# Designing a minibinder for a Streptomyces STAS domain

The target is a STAS domain-containing protein from Streptomyces. Its site combines a largely nonpolar helical surface with loops that offer backbone groups and acidic side chains.

Target sequence: MHGEQETFQLTKPVDGALVLTVVGEVDVDDGEAAQEMANRVCRGDQRLSVVDLSRTTFMSSDFLNVLLRLYHHHRNHERRLVFVLPGGAALTPLQVTGLDAVLTTAPDLESALAF

Starting binder, 82 residues: MSEKEKALFRAILIGLLEGGMEGGLRAAIEVRKEAEPEEVKYALKYLKRSSKDYPKYRKYVERLLKGEDPEEVEEEFEEEIQ

Co-folded model of the target and the binder:
Amino acid sequence: MHGEQETFQLTKPVDGALVLTVVGEVDVDDGEAAQEMANRVCRGDQRLSVVDLSRTTFMSSDFLNVLLRLYHHHRNHERRLVFVLPGGAALTPLQVTGLDAVLTTAPDLESALAF
Amino acid sequence: MSEKEKALFRAILIGLLEGGMEGGLRAAIEVRKEAEPEEVKYALKYLKRSSKDYPKYRKYVERLLKGEDPEEVEEEFEEEIQ
């Protein structure tokens, strides 16, 4: 059970930007929700998408595929996508796959929104 | 995590991404032939949370974690899937 806080939160803190915030652990049980969030981000008309992983503590391989889907979609549609990366152990899958070097990143959400 | 541990995790994670749990297990078996169980402990535990298919492969992954001979694990896995 994921407790009281939603694992995925979708917000529009400023005009033209959509933020997908990911909190806690994203495992196999979250797969359908993760894909639905990606669907909503991809279908949106925002100029900037932000994926905020700063409070993410674990990412399954299925979720890495969701992040890749978001990356390829935004690249193919020339839409800006910025990631705030997680710390600690959650960063490791991104590091070993090299995704941390491929993704456009910012140190925090405030910085990401300035893109 | 050491550079060796990261490389071993990369191999298993790539296997998992390309071939699901079967791909992850095959990569895990191969890396265990040249690495100690402790060096791949994180990677093997990661498999547990990464696929709905994990229960079908649990016994093999756990044997690799315990330090059992990866060639014996491989032979028995190949026999089961035939």
């Amino acid at each position: 059970m994921h407790g009281e806080q939603e694992t995925f939160q979708l917000t529009k803190p400023v005009d033209g930007a959509l933020v997908l915030t990911v909190v806690g652990e994203v495992d196999v049980d979250d797969g359908e929700a993760a894909q639905e969030m990606a669907n909503r981000v991809c279908r949106g008309d925002q100029r900037l998408s932000v994926v905020d992983l700063s409070r993410t503590t674990f990412m399954s391989s299925d979720f890495l595929n969701v992040l890749l889907r978001l990356y390829h979609h935004h690249r193919n549609h020339e839409r800006r996508l910025v990631f705030v990366l997680p710390g600690g152990a959650a960063l490791t899958p991104l590091q070993v796959t090299g995704l941390d070097a491929v993704l456009t990143t910012a140190p925090d959400l405030e910085s990401a929104l300035a893109f | 995590m050491s550079e060796k541990e990261k490389a071993l995790f990369r191999a298993i994670l790539i296997g998992l991404l390309e071939g699901g749990m079967e791909g992850g297990l095959r990569a895990a078996i191969e890396v265990r032939k040249e690495a100690e169980p402790e060096e791949v402990k994180y990677a093997l535990k990661y498999l547990k949370r990464s696929s709905k298919d994990y229960p079908k492969y649990r016994k093999y992954v756990e044997r690799l974690l315990k330090g059992e001979d990866p060639e014996e694990v491989e032979e028995e896995f190949e026999e089961e899937i035939q």

All structures and outcomes here are computational predictions, and none comes from an assay.

Initially, binder helix 1 lays F9, R10 and L13 against the patch around target P93 and V96. On binder helix 3, Y46 meets the target's F58–S61 stretch, and R49 pairs with target E25 and D27. Each variant makes replacements in the best binder so far, called the template, and is compared with it.

## 1. F9H + L13F

What happens when helix 1 takes a histidine at 9 and a phenylalanine at 13?

Result: The variant scores far below the template and has no reliable pose. Both original residues touch target P93, so added polarity at 9 or bulk at 13 may disturb that nonpolar fit.

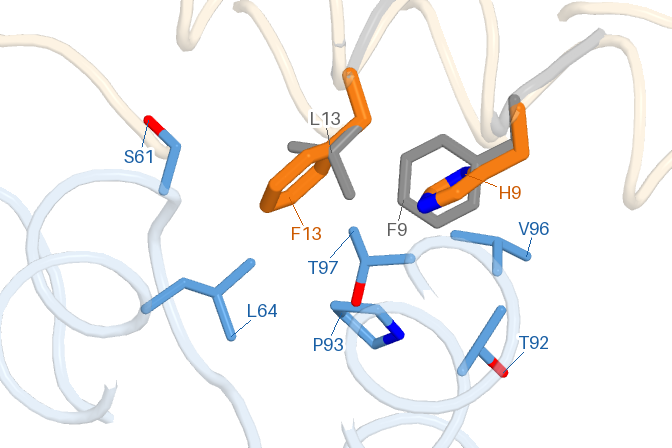
F9H + L13F overlaid on the template's pose near target P93 and V96, with old side chains gray, new ones orange and target residues blue. In every panel, a dashed line is a polar contact in that particular model; some don't hold up in repeat predictions, and the text doesn't count them.

## 2. A11P + S50N

How does proline in helix 1 fare alongside asparagine in helix 3?

Result: The pair is predicted to improve binding and enters the template. Binder S50 only grazes the target, whereas the longer N50 rests on target S60 and hydrogen-bonds to S61, including its backbone. Binder K52 gains a salt bridge to target D29, although binder F9 and Y46 lose some packing. Position 11 makes no steady contact, so the amide is the likelier contributor, but it is not tested alone.

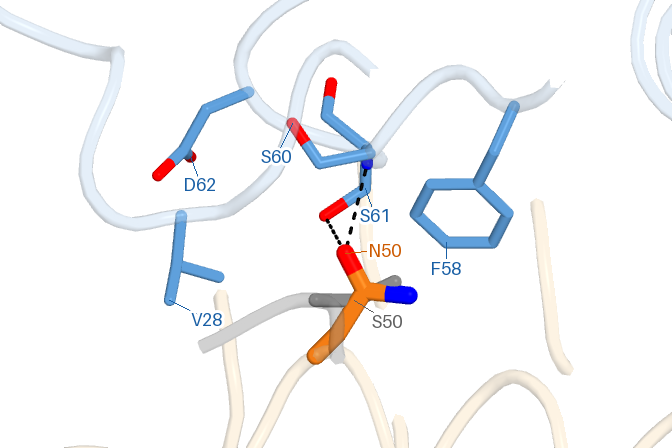
S50N beside target S60, S61 and D62.

## 3. M1Q + L13V + L16S + Y46L

What follows from a polar first residue and smaller side chains at 13, 16 and 46?

Result: The set is computed to be strongly unfavorable, with no dependable placement. Leucine lacks the hydroxyl with which binder Y46 can bond to the backbone of target M59 and S61. Shrinking the helix 1 residues may also cost packing.

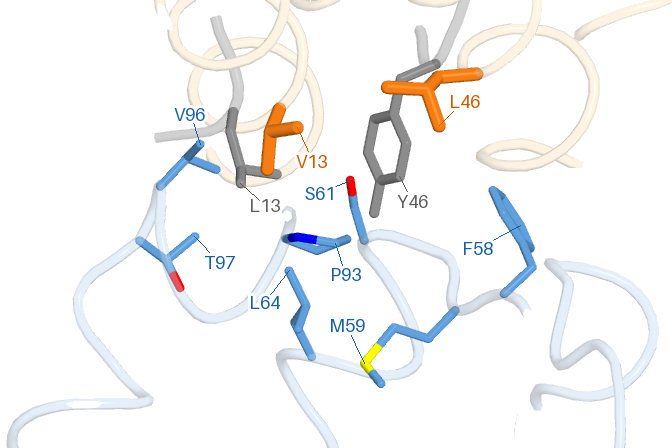
Y46L and L13V among target F58, M59, S61 and P93.

## 4. F9R + R10V + Y42I + Y54F

Does it help to shift helix 1's arginine while replacing two tyrosines?

Result: Predicted binding is severely impaired, and the pose is uncertain. Binder R9 would put a charge where F9 covers target T92 and V96, while V10 cannot reproduce arginine's bond to the V96 backbone. Either could matter more than the tyrosines, which have little or no target contact.

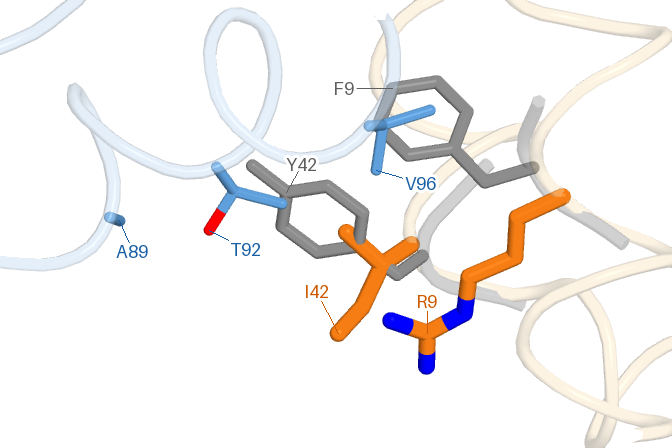
F9R and Y42I overlaid on the template's pose near target A89, T92 and V96.

## 5. L16M + D53N

What comes of methionine in helix 1 and an amide in the loop after helix 3?

Result: This variant scores above the template and replaces it. Binder D53 sits near target D29, another negative charge, whereas N53 hydrogen-bonds to it. Trading repulsion for a bond plausibly explains the gain, although M16, which keeps leucine's contact with target S61, may contribute.

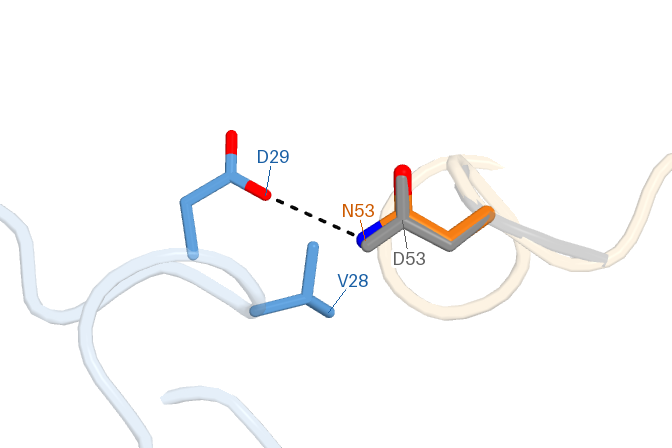
D53N beside target V28 and D29.

## 6. F9Y + Y46A

How does the binder respond to gaining a tyrosine at 9 and losing one at 46?

Result: It scores far below the template. Binder Y9 retains contact with target T92 and V96. A46, however, loses both the packing against target F58 and P93 and the backbone hydrogen bonds, making it the likelier cause.

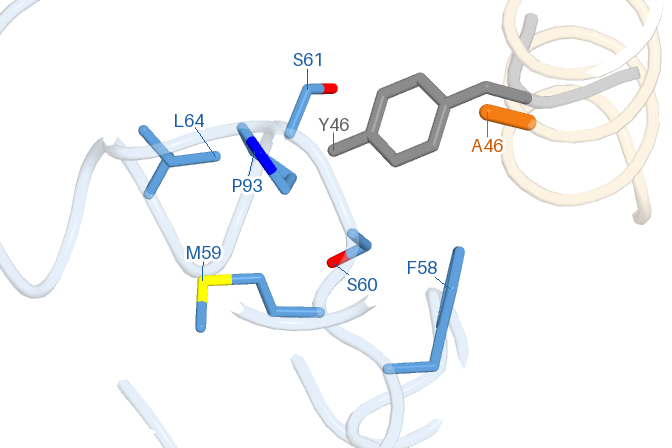
Y46A facing target F58, M59, S61 and P93.

## 7. L17N + N50D

What is the effect of an amide at 17 and an acid at 50?

Result: The combination is computed to be highly unfavorable. Binder N17 gives up leucine's packing against target S61 and L64. D50 keeps asparagine's contacts, but its charge may suit this acidic neighborhood poorly.

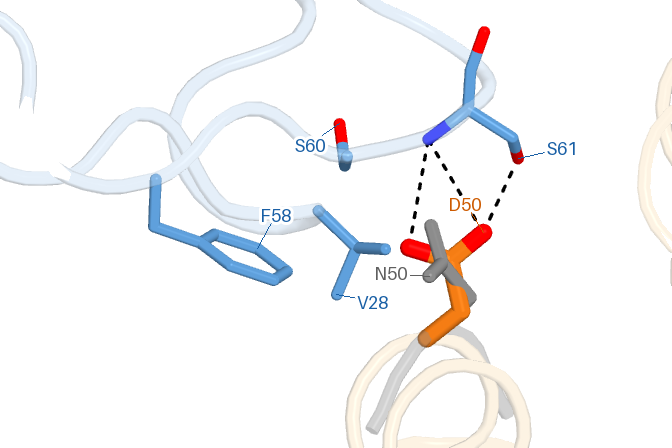
N50D beside target V28, S60 and S61.

## 8. F9Y + N53L

How does tyrosine at 9 fare when paired with leucine in the loop?

Result: The pair is predicted to impair binding greatly, and no trustworthy pose emerges. Leucine cannot supply binder N53's hydrogen bond to target D29. Y9 keeps its packing in variant 6, but that does not prove its hydroxyl harmless.

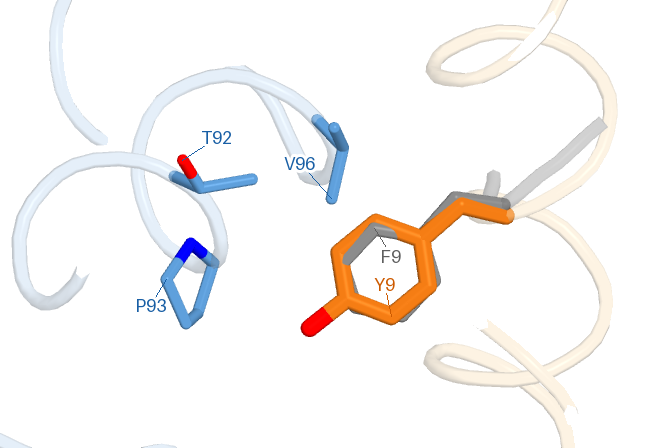
F9Y near target T92, P93 and V96.

## 9. M1L + Y46Q

Can leucine serve at the N-terminus and glutamine at 46?

Result: The variant scores far below the template. Binder Q46 merely brushes target F58 and loses tyrosine's backbone bonds, while L1 hardly reaches target T92. Binder M16, N50 and K52 also lose contacts, suggesting that the ring helps seat the wider interface.

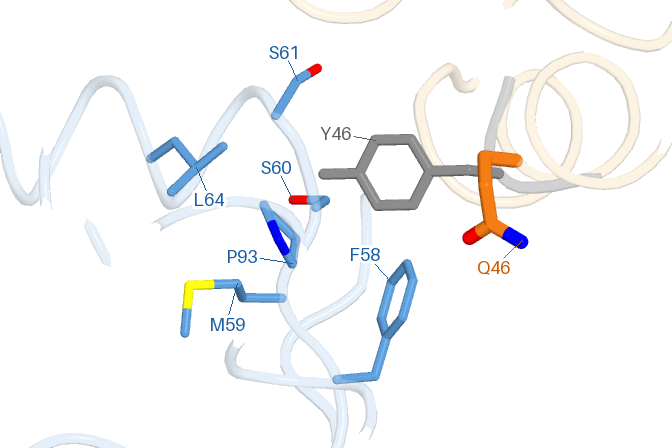
Y46Q among target F58, M59, S61 and P93.

## 10. L13A + L25V + Y54K + E72K

What if position 13 shrinks to alanine while three residues outside the interface change?

Result: The set is computed to be favorable and is carried into the template. Binder A13 only skims target V96 and T97. Binder L17 trades target S61 for N65 and L68, and binder K6 gains a hydrogen bond to target Q95, though N50 loses one to target S61. A smaller residue may let helix 1 settle differently. The new lysines make no steady contact but could complement the target's negative charge, so the credit remains unassigned.

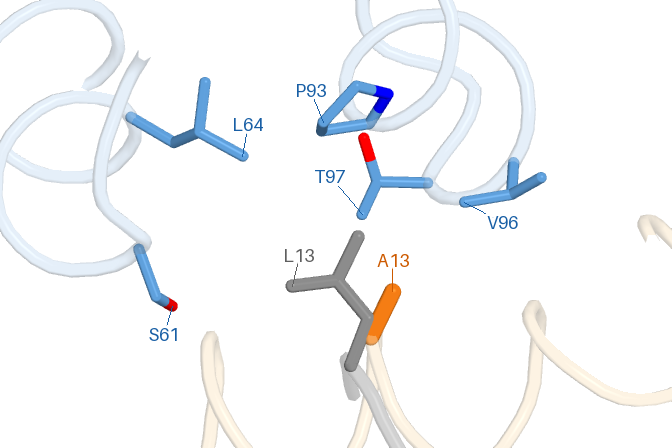
L13A near target L64, P93, V96 and T97.

## 11. K6T + R49F

What happens when two basic residues become threonine and phenylalanine?

Result: Binding is predicted to suffer heavily, with no reliable pose. Phenylalanine cannot form binder R49's salt bridges to target E25 and D27, and threonine may be too short to reach target Q95.

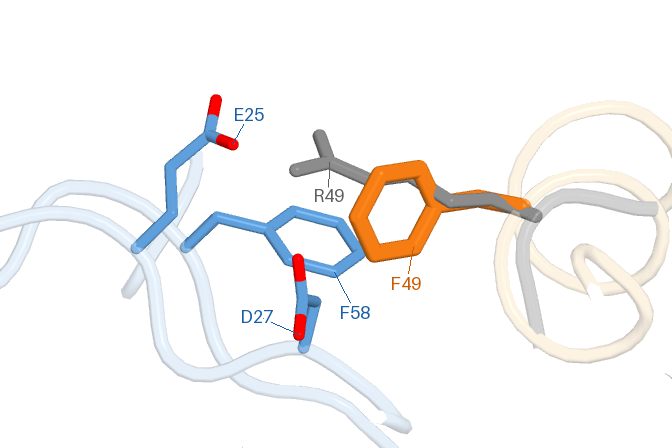
R49F beside target E25, D27 and F58.

## 12. I14Y + Y46D

How do tyrosine at 14 and aspartate at 46 compare with the template?

Result: They score far below it, leaving the pose unresolved. Aspartate would put a charge where a ring lies against target F58 and P93. Binder I14 only grazes target V96 and T97, so the effect of enlarging it is unclear.

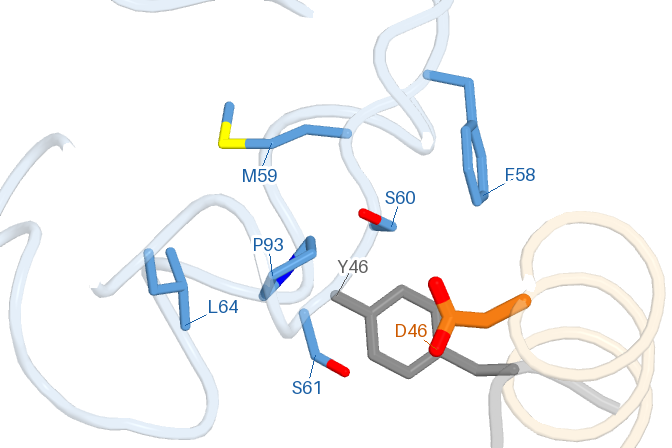
Y46D facing target F58, S61 and P93.

## 13. K6N + R49V

What do asparagine at 6 and valine at 49 offer?

Result: This pair is computed to be very unfavorable and gives no convincing placement. As in variant 11, two positive charges disappear, and leaving target E25 and D27 unpaired is a plausible cause.

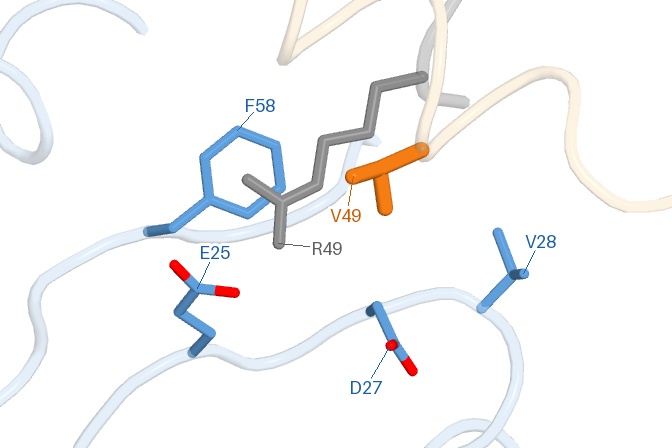
R49V near target E25, D27, V28 and F58.

## 14. L17F + Y46N

What results from adding a ring at 17 and removing one at 46?

Result: The variant scores far below the template, without a dependable pose. Binder F17 may crowd target L64, N65 and L68, while N46 probably cannot span the distance to the target backbone.

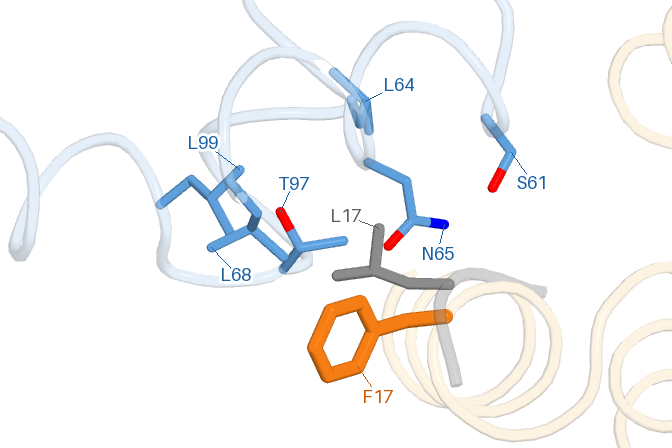
L17F overlaid on the template's pose near target L64, N65 and L68.

## 15. R10V + N50E

How does valine at 10 combine with glutamate at 50?

Result: The pair is predicted to impair binding sharply. Binder V10 still touches target V96 but loses the bond to its backbone, and binder K6 and L17 shed contacts. E50 gains a hydrogen bond to target S61, which may not offset those losses or its negative charge near target D62.

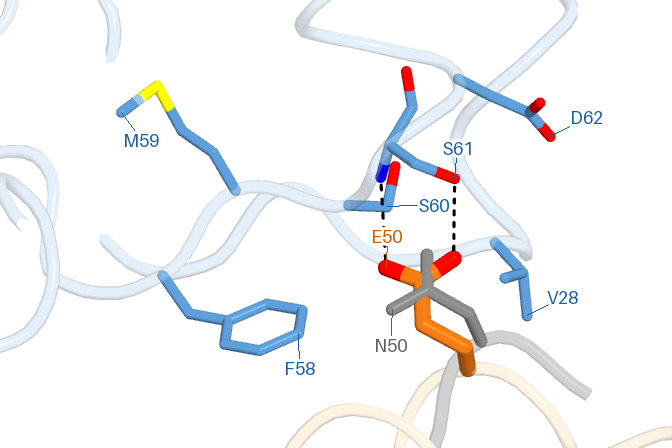
N50E beside target S60, S61 and D62.

## 16. L17Y + K52H

What changes with tyrosine at 17 and histidine in the loop?

Result: The combination is computed to be strongly unfavorable. Binder Y17 still lies against target L64, N65 and L68, but loses target T97 and its own backbone's bond to N65. Binder H52 keeps target V28 while exchanging the D29 salt bridge for a hydrogen bond. Either loss could contribute.

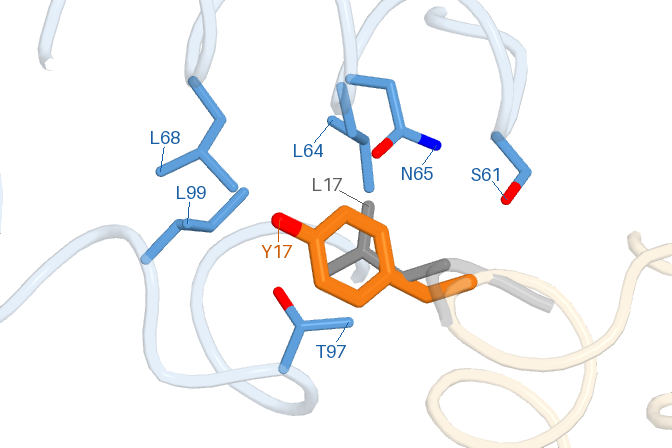
L17Y among target L64, N65, L68 and T97.

## What this target wants

The best design is variant 10, which carries A11P + L13A + L16M + L25V + S50N + D53N + Y54K + E72K and scores far above the start.

Its sequence: MSEKEKALFRPIAIGMLEGGMEGGVRAAIEVRKEAEPEEVKYALKYLKRNSKNKPKYRKYVERLLKGEDPEKVEEEFEEEIQ

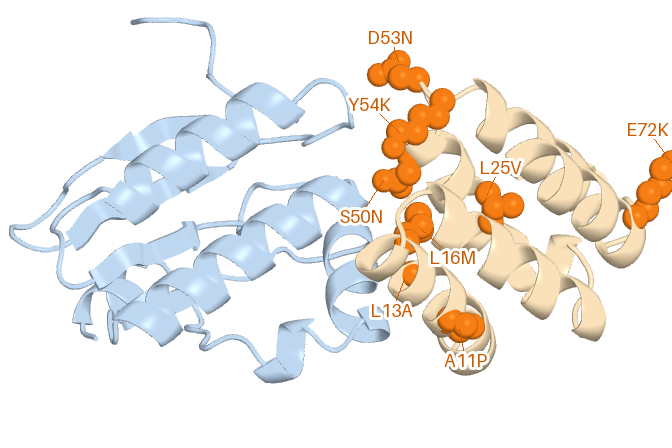
The final complex, with the target pale blue, the binder pale orange and side chains that differ from the start as orange spheres.

Because replacements always come in groups, preferences at single positions are inferences. The predictions favor tyrosine at binder position 46, packing against target F58 and P93 and bonding to the M59 and S61 backbone. They also favor a neutral amide at 50 beside target S60 and S61. The target's acidic loop is best met by binder R49, K52 and N53, which supply two positive charges and a hydrogen bond.

On binder helix 1, the favored arrangement has F9, M16 and L17 providing nonpolar packing, with the long, basic K6 and R10 bonding to target Q95 and V96. Position 13 can be small. The predictions argue against replacing Y46, removing the interface's basic residues, placing acids at 50 or 53, or making position 17 polar or aromatic.